User: I have a nanobody designed against the PadR N-terminal domain-containing transcription regulator from Verrucomicrobiota.

The target sequence is: MKVPSPTEFDLLSALGMREVSGRDLAKRYEEETGKSMSYGTLYTAMRRLKDGGWVTARDDEDGDRRVRYFKLSGAGATALPKLIKLQSDFALGEVVV

The starting nanobody is: EVQLVESGGGQVETGGSLRLSCQASGSTFSILYVAWFRQRPGKEREFVATIVNIGDITTYGSSVKGRFTISRDNAKSTVYLQMNSLKPEDTAVYYCYAERLSKFSWGQGTQVTVSS

Modelled complex:
Amino acid sequence: MKVPSPTEFDLLSALGMREVSGRDLAKRYEEETGKSMSYGTLYTAMRRLKDGGWVTARDDEDGDRRVRYFKLSGAGATALPKLIKLQSDFALGEVVV
Amino acid sequence: EVQLVESGGGQVETGGSLRLSCQASGSTFSILYVAWFRQRPGKEREFVATIVNIGDITTYGSSVKGRFTISRDNAKSTVYLQMNSLKPEDTAVYYCYAERLSKFSWGQGTQVTVSS
């Protein structure tokens, strides 16, 4: 499983443990980071995360429109808490003092 | 925006127990982890415990390990710090902290006083 880029890590964190549409994921990313996220950039990053084993994707074939949803894979759900712990261990020196 | 509100502080005798609560409101999906810090009189803030916002991974400061337990209830957007076997040295203002994707948030603090 590949180490996510900073953008990919932020997308994984905004995705969380639930299934989220690409539209809602982009909205979460933009609201919380203040950075713009085009759908092209989003889907490129999510493709890399899927290829890296972090997420799975499905399309809604029963709806009136096509919507792509993402969620953590089983391996992603196991690994993401560990990555967040590593980040927390590093960041503790930046918060305290 | 995320707001953190601590509660559960107070006065307790040595050997006693308290449970602190930290309730988050707002967009909790942006939280990476929640931590408790404390500031003892005349000292700088020090790390107490963390819990990753997803999964069950926790970390404790050496002075509290074995006596304090951090936990979460996602349905209530609340993180708890169970403090057992309290000592006078645990007297401090306890702060809840949330690391977020691009920011961090602090609560107002809650006073814990452990008497001899």

How does it sit?

Model: All structures and binding outcomes here are computed, with nothing measured at the bench. Numbering is sequential along each chain, with no antibody scheme.

The nanobody meets a mostly helical surface. Its CDR2 residues Val52, Ile54 and Ile57 cover the target's Met17, Leu80, Pro81, Lys82, Ile84 and Lys85. In CDR1, Leu32 touches target Phe9, while Tyr33 rests on target Ile84 and Ser88. Framework residues Phe37 and Phe47 lie against target Leu92. Around target Glu32 gather Phe29 and Ser30 from CDR1, and Arg100, Leu101 and Ser102 from CDR3.

User: The first step swaps two nanobody residues, L32F and Y97W. Leu32 touches target Phe9, and Tyr97 in CDR3 has no steady contact. True or false: predicted binding weakens.

Model: True, it is predicted to bind less well. No reliable pose emerges, so there are no new contacts to read. Both side chains grow and may crowd their surroundings, but neither can be singled out. The starting design stays.

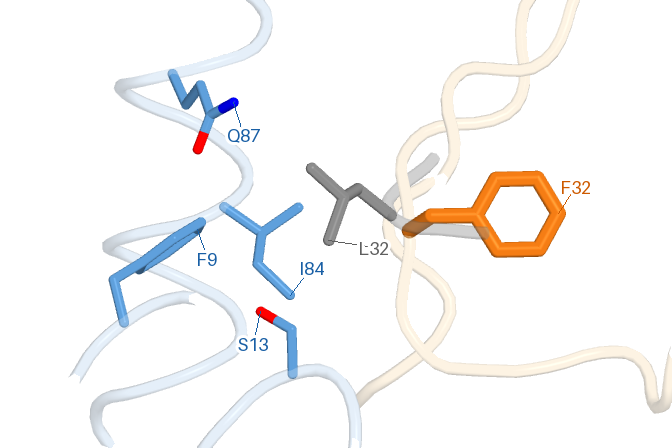
L32F near target Phe9, Ser13 and Ile84, overlaid on the earlier pose, with the old side chain gray, the new one orange and target residues blue. Dashes in these pictures mark polar contacts in a single prediction; the discussion ignores those that don't recur across predictions.

User: Ile54 lies against target Met17, Leu80, Pro81 and Ile84. Would I54R help or hurt?

Model: Hurt, the prediction says, and the placement becomes uncertain. Those neighbors are nonpolar, so arginine probably brings a charge where little can compensate for it. The swap is dropped.

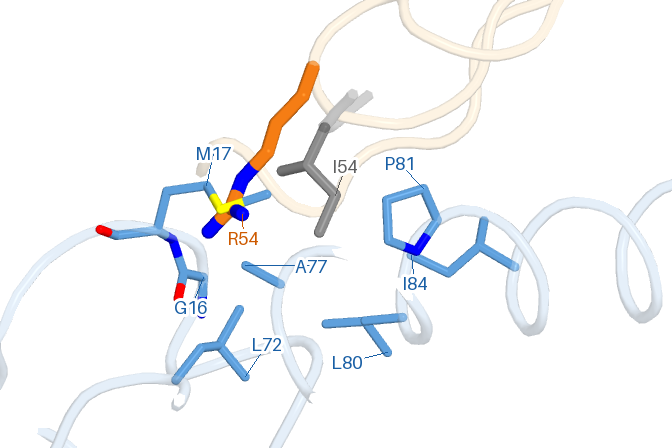
I54R overlaid on the earlier pose, near target Met17, Leu80, Pro81 and Ile84.

User: In CDR3, Glu99 has no steady contact, and Ser102 hydrogen-bonds to the backbone of target Glu32. Would I regret ordering E99K with S102T, binding-wise?

Model: No, predicted binding improves. Thr102 keeps the hydrogen bond and also touches target Thr33, while Lys99 finds no steady partner. Leu32 gains target Ile84, and Ile54 loses target Leu80 and Ile84. Threonine's extra methyl may help, as may removing a negative charge near an acidic surface, but the effects can't be separated. Both swaps carry forward in the best design so far.

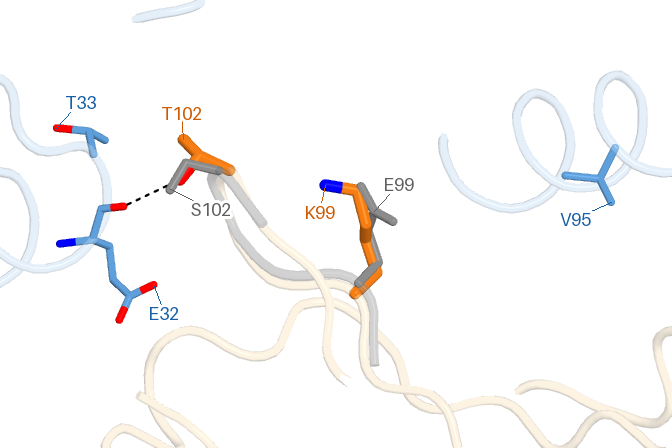
S102T and E99K, with target Glu32, Thr33 and Val95.

User: Ser30 touches target Glu32 and hydrogen-bonds to it. Does S30Y leave binding intact?

Model: Yes, predicted binding is essentially untouched. Tyr30 lies against target Arg28 and Glu32 and hydrogen-bonds to Glu31 instead. Phe29 loses target Glu32, and Tyr33 loses target Ile84. Gains and losses may cancel, and Ser30 stays.

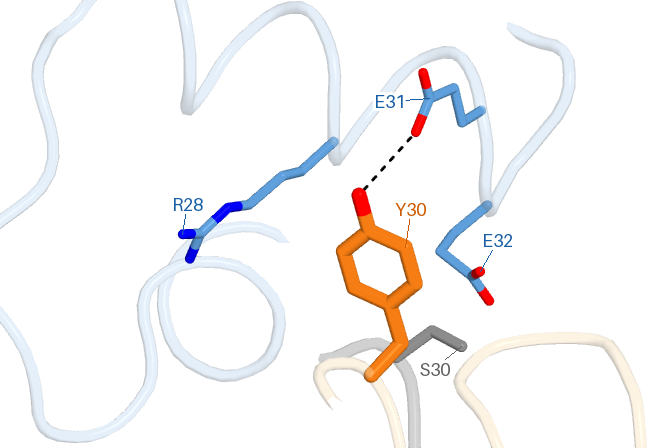
S30Y beside target Arg28, Glu31 and Glu32.

User: Leu101 now sits against target Asp10, Ser13 and Glu32. Label L101R as gain, loss or neutral.

Model: A large predicted loss, with no dependable pose. The nearby acids make arginine look attractive, but the site probably wants a nonpolar group fitted snugly against the helices, which a long, charged side chain supplies poorly. Leu101 remains.

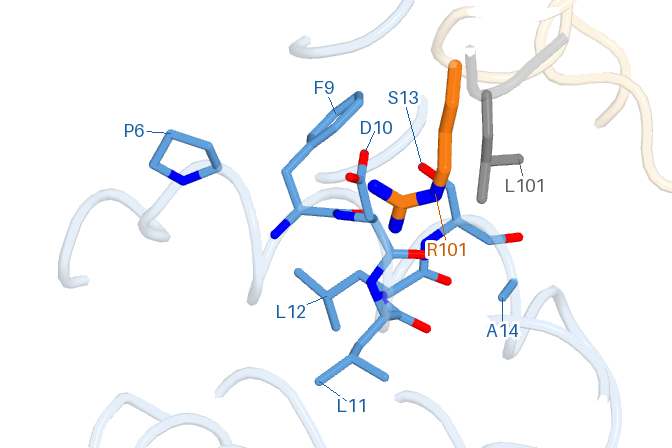
L101R overlaid on the earlier pose, near target Phe9, Asp10, Ser13 and Ala14.

User: Tyr33 rests on target Ile84 and Ser88. What is the expected outcome of Y33Q?

Model: Probably much weaker binding, and the nanobody has no clear placement. Flexible, polar glutamine likely can't replace the broad face that a ring presents to this helix. The swap is discarded.

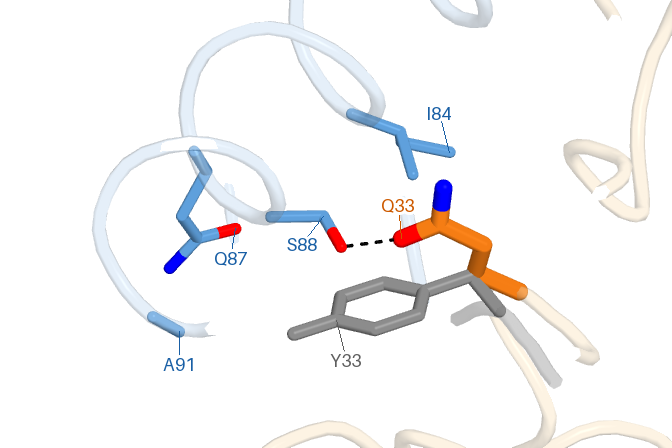
Y33Q with target Ile84, Gln87, Ser88 and Ala91.

User: Phe29 touches target Arg28 and Glu32. True or false: with F29Y, the nanobody no longer binds as well as the best design so far.

Model: False, it is predicted to bind about as well. Tyr29 keeps target Arg28, gives up Glu32 and hydrogen-bonds to Glu31. A polar bond that competes with water may add little. Phe29 is kept.

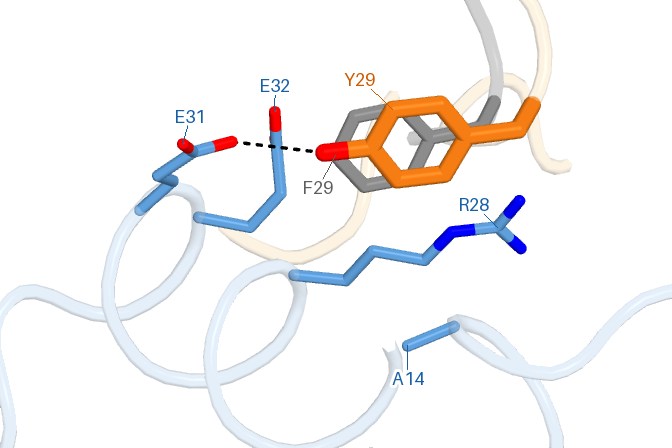
F29Y near target Arg28, Glu31 and Glu32.

User: Now F29S with R100K. Phe29 has those same contacts, and Arg100 forms a salt bridge with target Glu32. Help or hurt?

Model: Neither, really, in the prediction. Ser29 has no steady contact, Lys100 keeps the salt bridge, and Thr102 slips off target Thr33. Losing a whole ring at no apparent cost suggests that position 29 contributes little. Neither swap is kept.

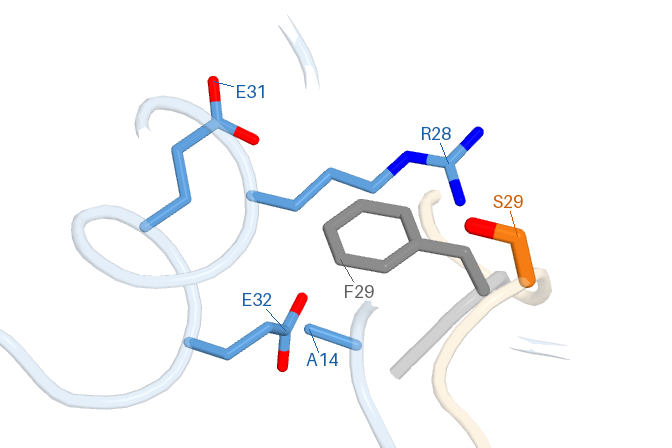
F29S near target Arg28, Glu31 and Glu32.

User: Back to Leu101, against target Asp10, Ser13 and Glu32. Is L101E something I'd regret ordering?

Model: Probably, since predicted binding gets far worse and no trustworthy pose remains. Glutamate would put a negative charge near two target acids. Because arginine also fares badly, the shared problem is likely the replacement of a nonpolar side chain with a charged one. Leu101 stays.

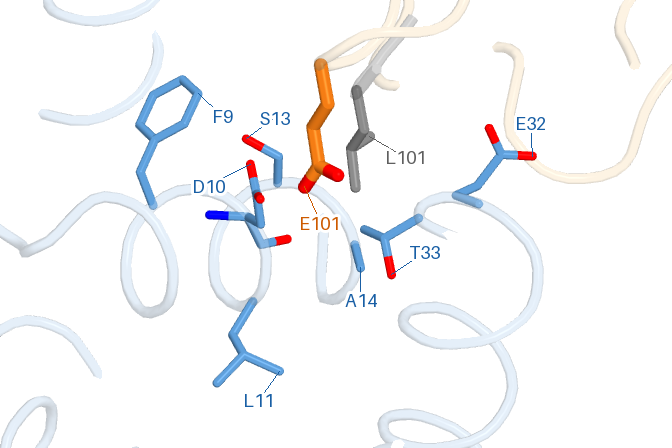
L101E overlaid on the earlier pose, near target Asp10, Ser13, Glu32 and Thr33.

User: Val52 meets target Pro81, Ile84 and Lys85. Does V52L leave binding intact?

Model: No, it is predicted to impair binding. Leu52 touches the same residues, while Ile54 regains target Ile84 and Tyr33 loses it. These contacts don't explain the drop, though compact valine may simply fit the helix better. Val52 is retained.

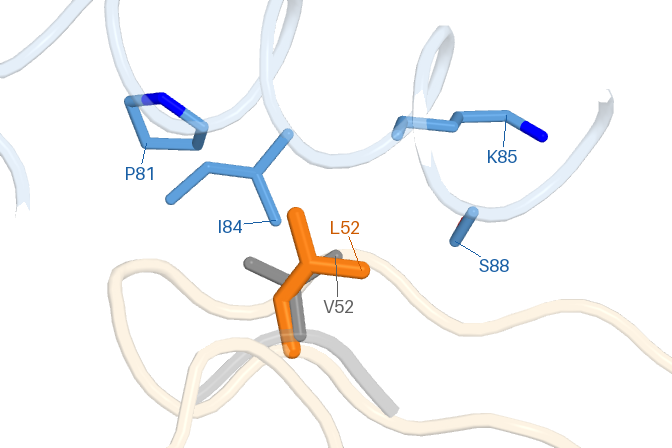
V52L against target Pro81, Ile84, Lys85 and Ser88.

User: Take Tyr33 again, on target Ile84 and Ser88. Is Y33F a gain, a loss or neutral?

Model: Neutral, as modelled. Phe33 keeps target Ser88 and trades Ile84 for Ala91 and Leu92, while Thr102 loses target Thr33. Set beside the glutamine result, this suggests that the ring matters and the hydroxyl is dispensable. The best design so far keeps tyrosine.

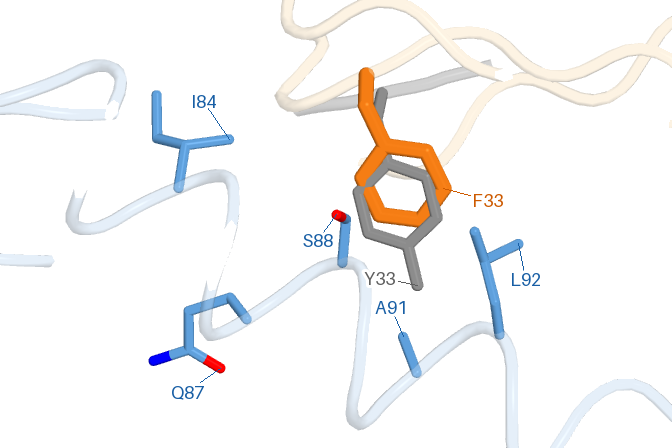
Y33F with target Ile84, Ser88, Ala91 and Leu92.

User: Ser27 in CDR1 hydrogen-bonds to target Glu31. What should I expect from S27H?

Model: Probably unchanged binding. His27 only grazes target Glu31 and Glu32. Ile54 regains target Leu80, while Phe29 loses target Glu32 and Thr102 loses target Thr33. The serine's hydrogen bond seems to be worth little, but with no gain the swap is left behind.

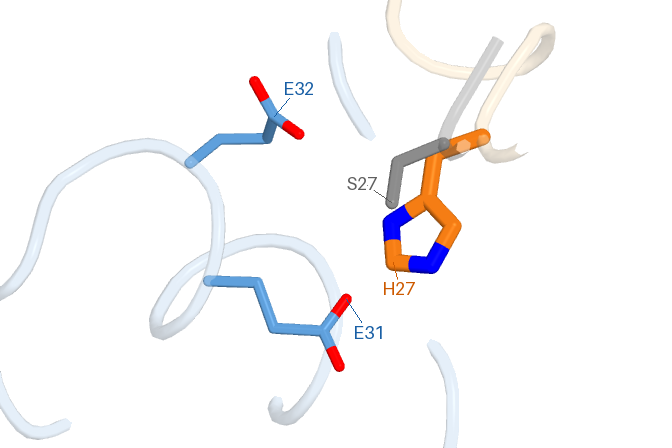
S27H beside target Glu31 and Glu32.

User: S27Y with L101F changes both that Ser27, bonded to target Glu31, and Leu101, on target Asp10, Ser13 and Glu32. True or false: binding falls below that of the best design so far.

Model: False, predicted binding holds about level. Tyr27 leans on target Glu31, and Phe101 adds target Ala14 and Thr33 to leucine's contacts. Nanobody Thr59 gains a hydrogen bond to target Lys85, and Phe29 loses target Glu32. Position 101 appears to tolerate a nonpolar ring, though the extra contacts bring the pair no net benefit. Neither swap is adopted.

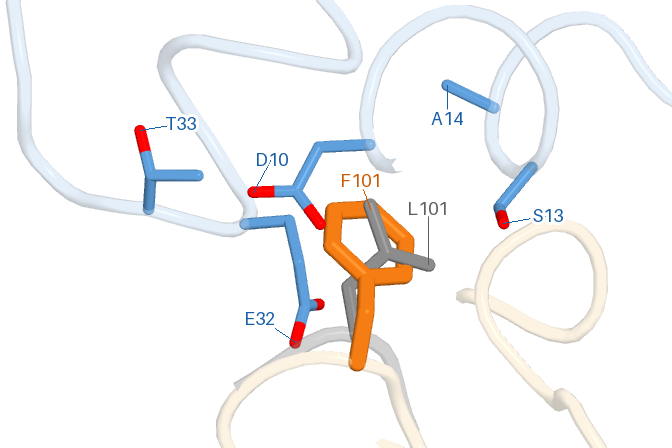
L101F among target Asp10, Ser13, Ala14, Glu32 and Thr33.

User: Would S27R with Y33R help or hurt? Ser27 still bonds to target Glu31, and Tyr33 rests on target Ile84 and Ser88.

Model: Hurt badly, by prediction, leaving no credible pose. Y33R is the likelier cause, since position 27 has tolerated other residues and removing the ring at 33 was already costly. This step doesn't isolate it, however. Both are dropped.

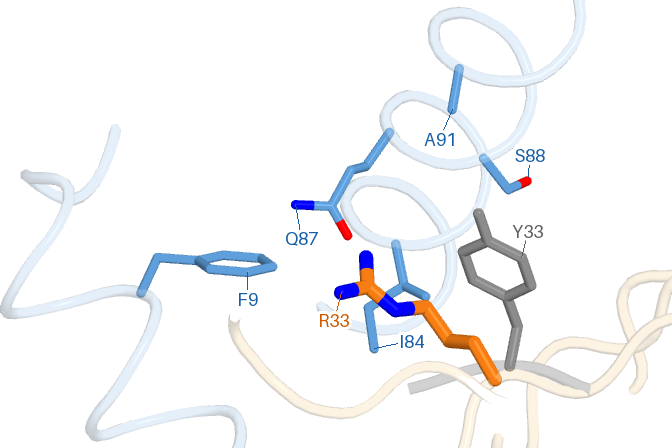
Y33R overlaid on the earlier pose, near target Ile84, Gln87, Ser88 and Ala91.

User: Ile54 currently touches target Met17 and Pro81, and Arg100 has its salt bridge to target Glu32. Would I regret I54V with R100L?

Model: Probably, as predicted binding gets worse. Val54 touches target Met17, Leu80, Pro81 and Ile84, Leu100 has no steady partner, and Tyr33 loses target Ile84. Valine may fill its site less fully, or leucine may suit the CDR3 loop poorly. With both changed, the missing salt bridge can't be assumed to be the cause. Neither carries forward.

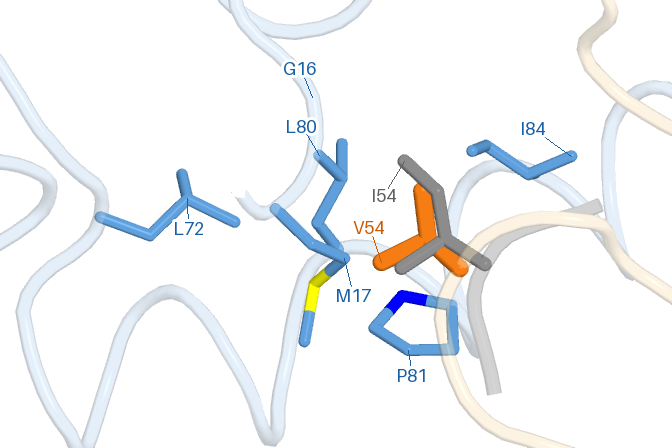
I54V near target Met17, Leu80, Pro81 and Ile84.

User: Ile57 lies on target Pro81, Lys82 and Lys85. Thr102 bonds to the backbone of target Glu32 and touches Thr33. Do I57L and T102P together leave binding intact?

Model: No, they are expected to weaken it, and the pose is unresolved. Proline has neither a hydroxyl nor a backbone NH to donate a hydrogen bond, and it constrains the loop. That is a plausible cause, though leucine's different branching at 57 could also matter. Both are set aside.

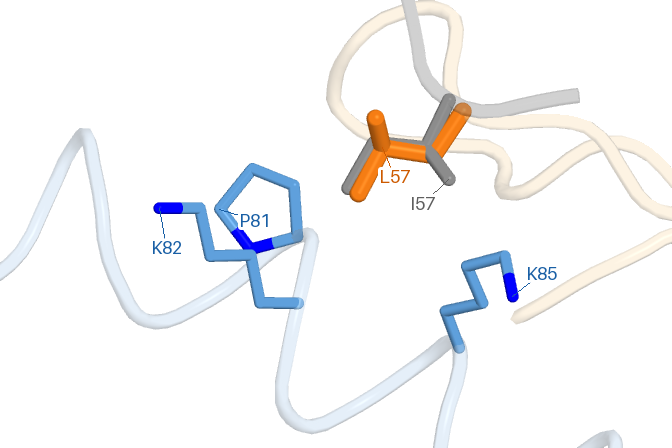
I57L with target Pro81, Lys82 and Lys85.

User: Leu101 still meets target Asp10, Ser13 and Glu32. Label L101I as gain, loss or neutral.

Model: A predicted gain. Ile101 keeps those contacts and adds target Ala14. Phenylalanine also reaches Ala14 in a variant that gains nothing, so the benefit probably lies in how isoleucine fits, with its branch closer to the backbone. L101I joins the best design so far.

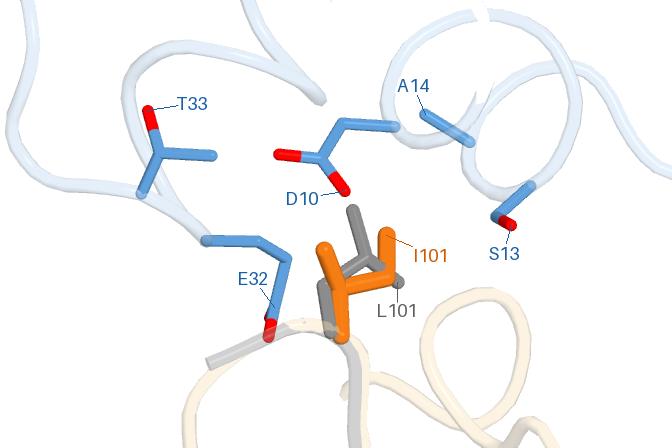
L101I among target Asp10, Ser13, Ala14 and Glu32.

User: In that design, Ser30 touches target Glu32, and Ile54 touches target Met17, Leu80 and Pro81. What is the expected outcome of S30L with I54F?

Model: Probably improved binding. Leu30 stays against target Glu32, and Phe54 lies on target Met17 and Ile84. Nanobody Lys103 gains a hydrogen bond to the backbone of target Glu31, while Phe29 loses target Glu32. A ring may fill the nonpolar patch at 54 better, but the credit belongs to the pair. Both carry forward.

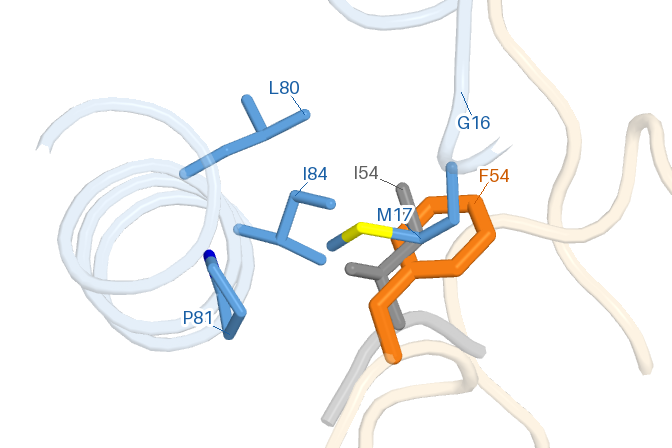
I54F near target Met17, Leu80, Pro81 and Ile84.

User: Arg100 still forms its salt bridge with target Glu32. True or false: with R100G, the nanobody binds less well than the best design so far.

Model: False, it is predicted to bind better, and the swap is kept. Gly100 has no steady contact. However, the backbone of Leu30 now hydrogen-bonds to target Glu32, and Phe54 adds target Gly16 and Leu80, while Phe29 leaves target Arg28. Glycine's small size and flexibility may let the loops settle more closely. Leucine would offer neither, which could fit the earlier result with R100L.

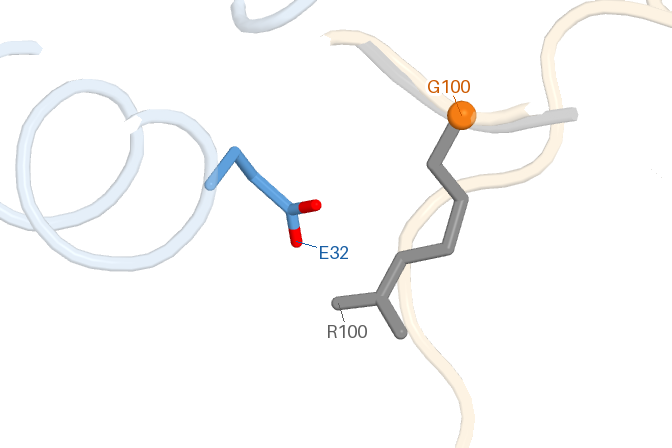
R100G beside target Glu32.

User: Which design comes out best overall?

Model: The one carrying S30L, I54F, E99K, R100G, L101I and S102T. It is predicted to bind far better than the start, and its interface is modelled with confidence.

Its sequence is: EVQLVESGGGQVETGGSLRLSCQASGSTFLILYVAWFRQRPGKEREFVATIVNFGDITTYGSSVKGRFTISRDNAKSTVYLQMNSLKPEDTAVYYCYAKGITKFSWGQGTQVTVSS

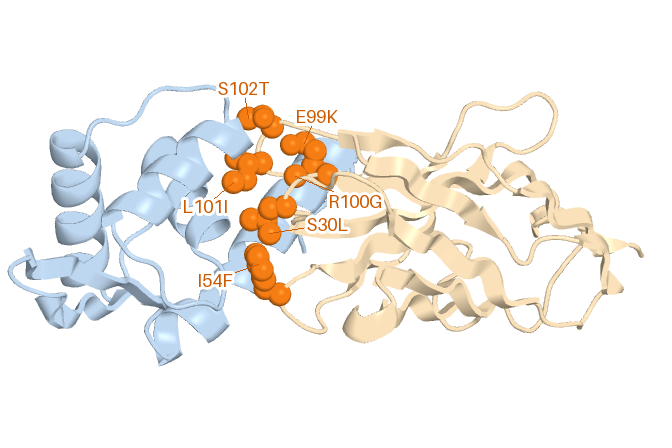
The whole final complex, with the target pale blue, the nanobody pale orange and side chains that differ from the start as orange spheres.

User: So what does this target want from a binder?

Model: The predictions favor close, largely nonpolar packing. Position 33 wants an aromatic ring, tyrosine or phenylalanine, on the helix around target Ser88, while Phe37 and Phe47, never varied here, cover target Leu92. Position 101 wants a hydrophobic side chain against target Asp10, Ser13, Ala14 and Glu32, with isoleucine doing best.

In CDR2, the favored design has compact Val52 and Ile57 near target Pro81 and Lys85, and Phe54 across target Gly16, Met17, Leu80 and Ile84, though that ring is only tested alongside Leu30.

Around target Glu31 and Glu32, it uses hydrogen bonds involving backbone atoms, through Leu30, Thr102 and Lys103, and glycine at 100 beats the arginine salt bridge. Positions 27 and 29 appear forgiving.

The predictions argue against a charge at 101, arginine at 54, leucine at 52 and losing the ring at 33. Extra bulk at 32 and 97 and proline at 102 are also suspect, though these appear only in paired swaps.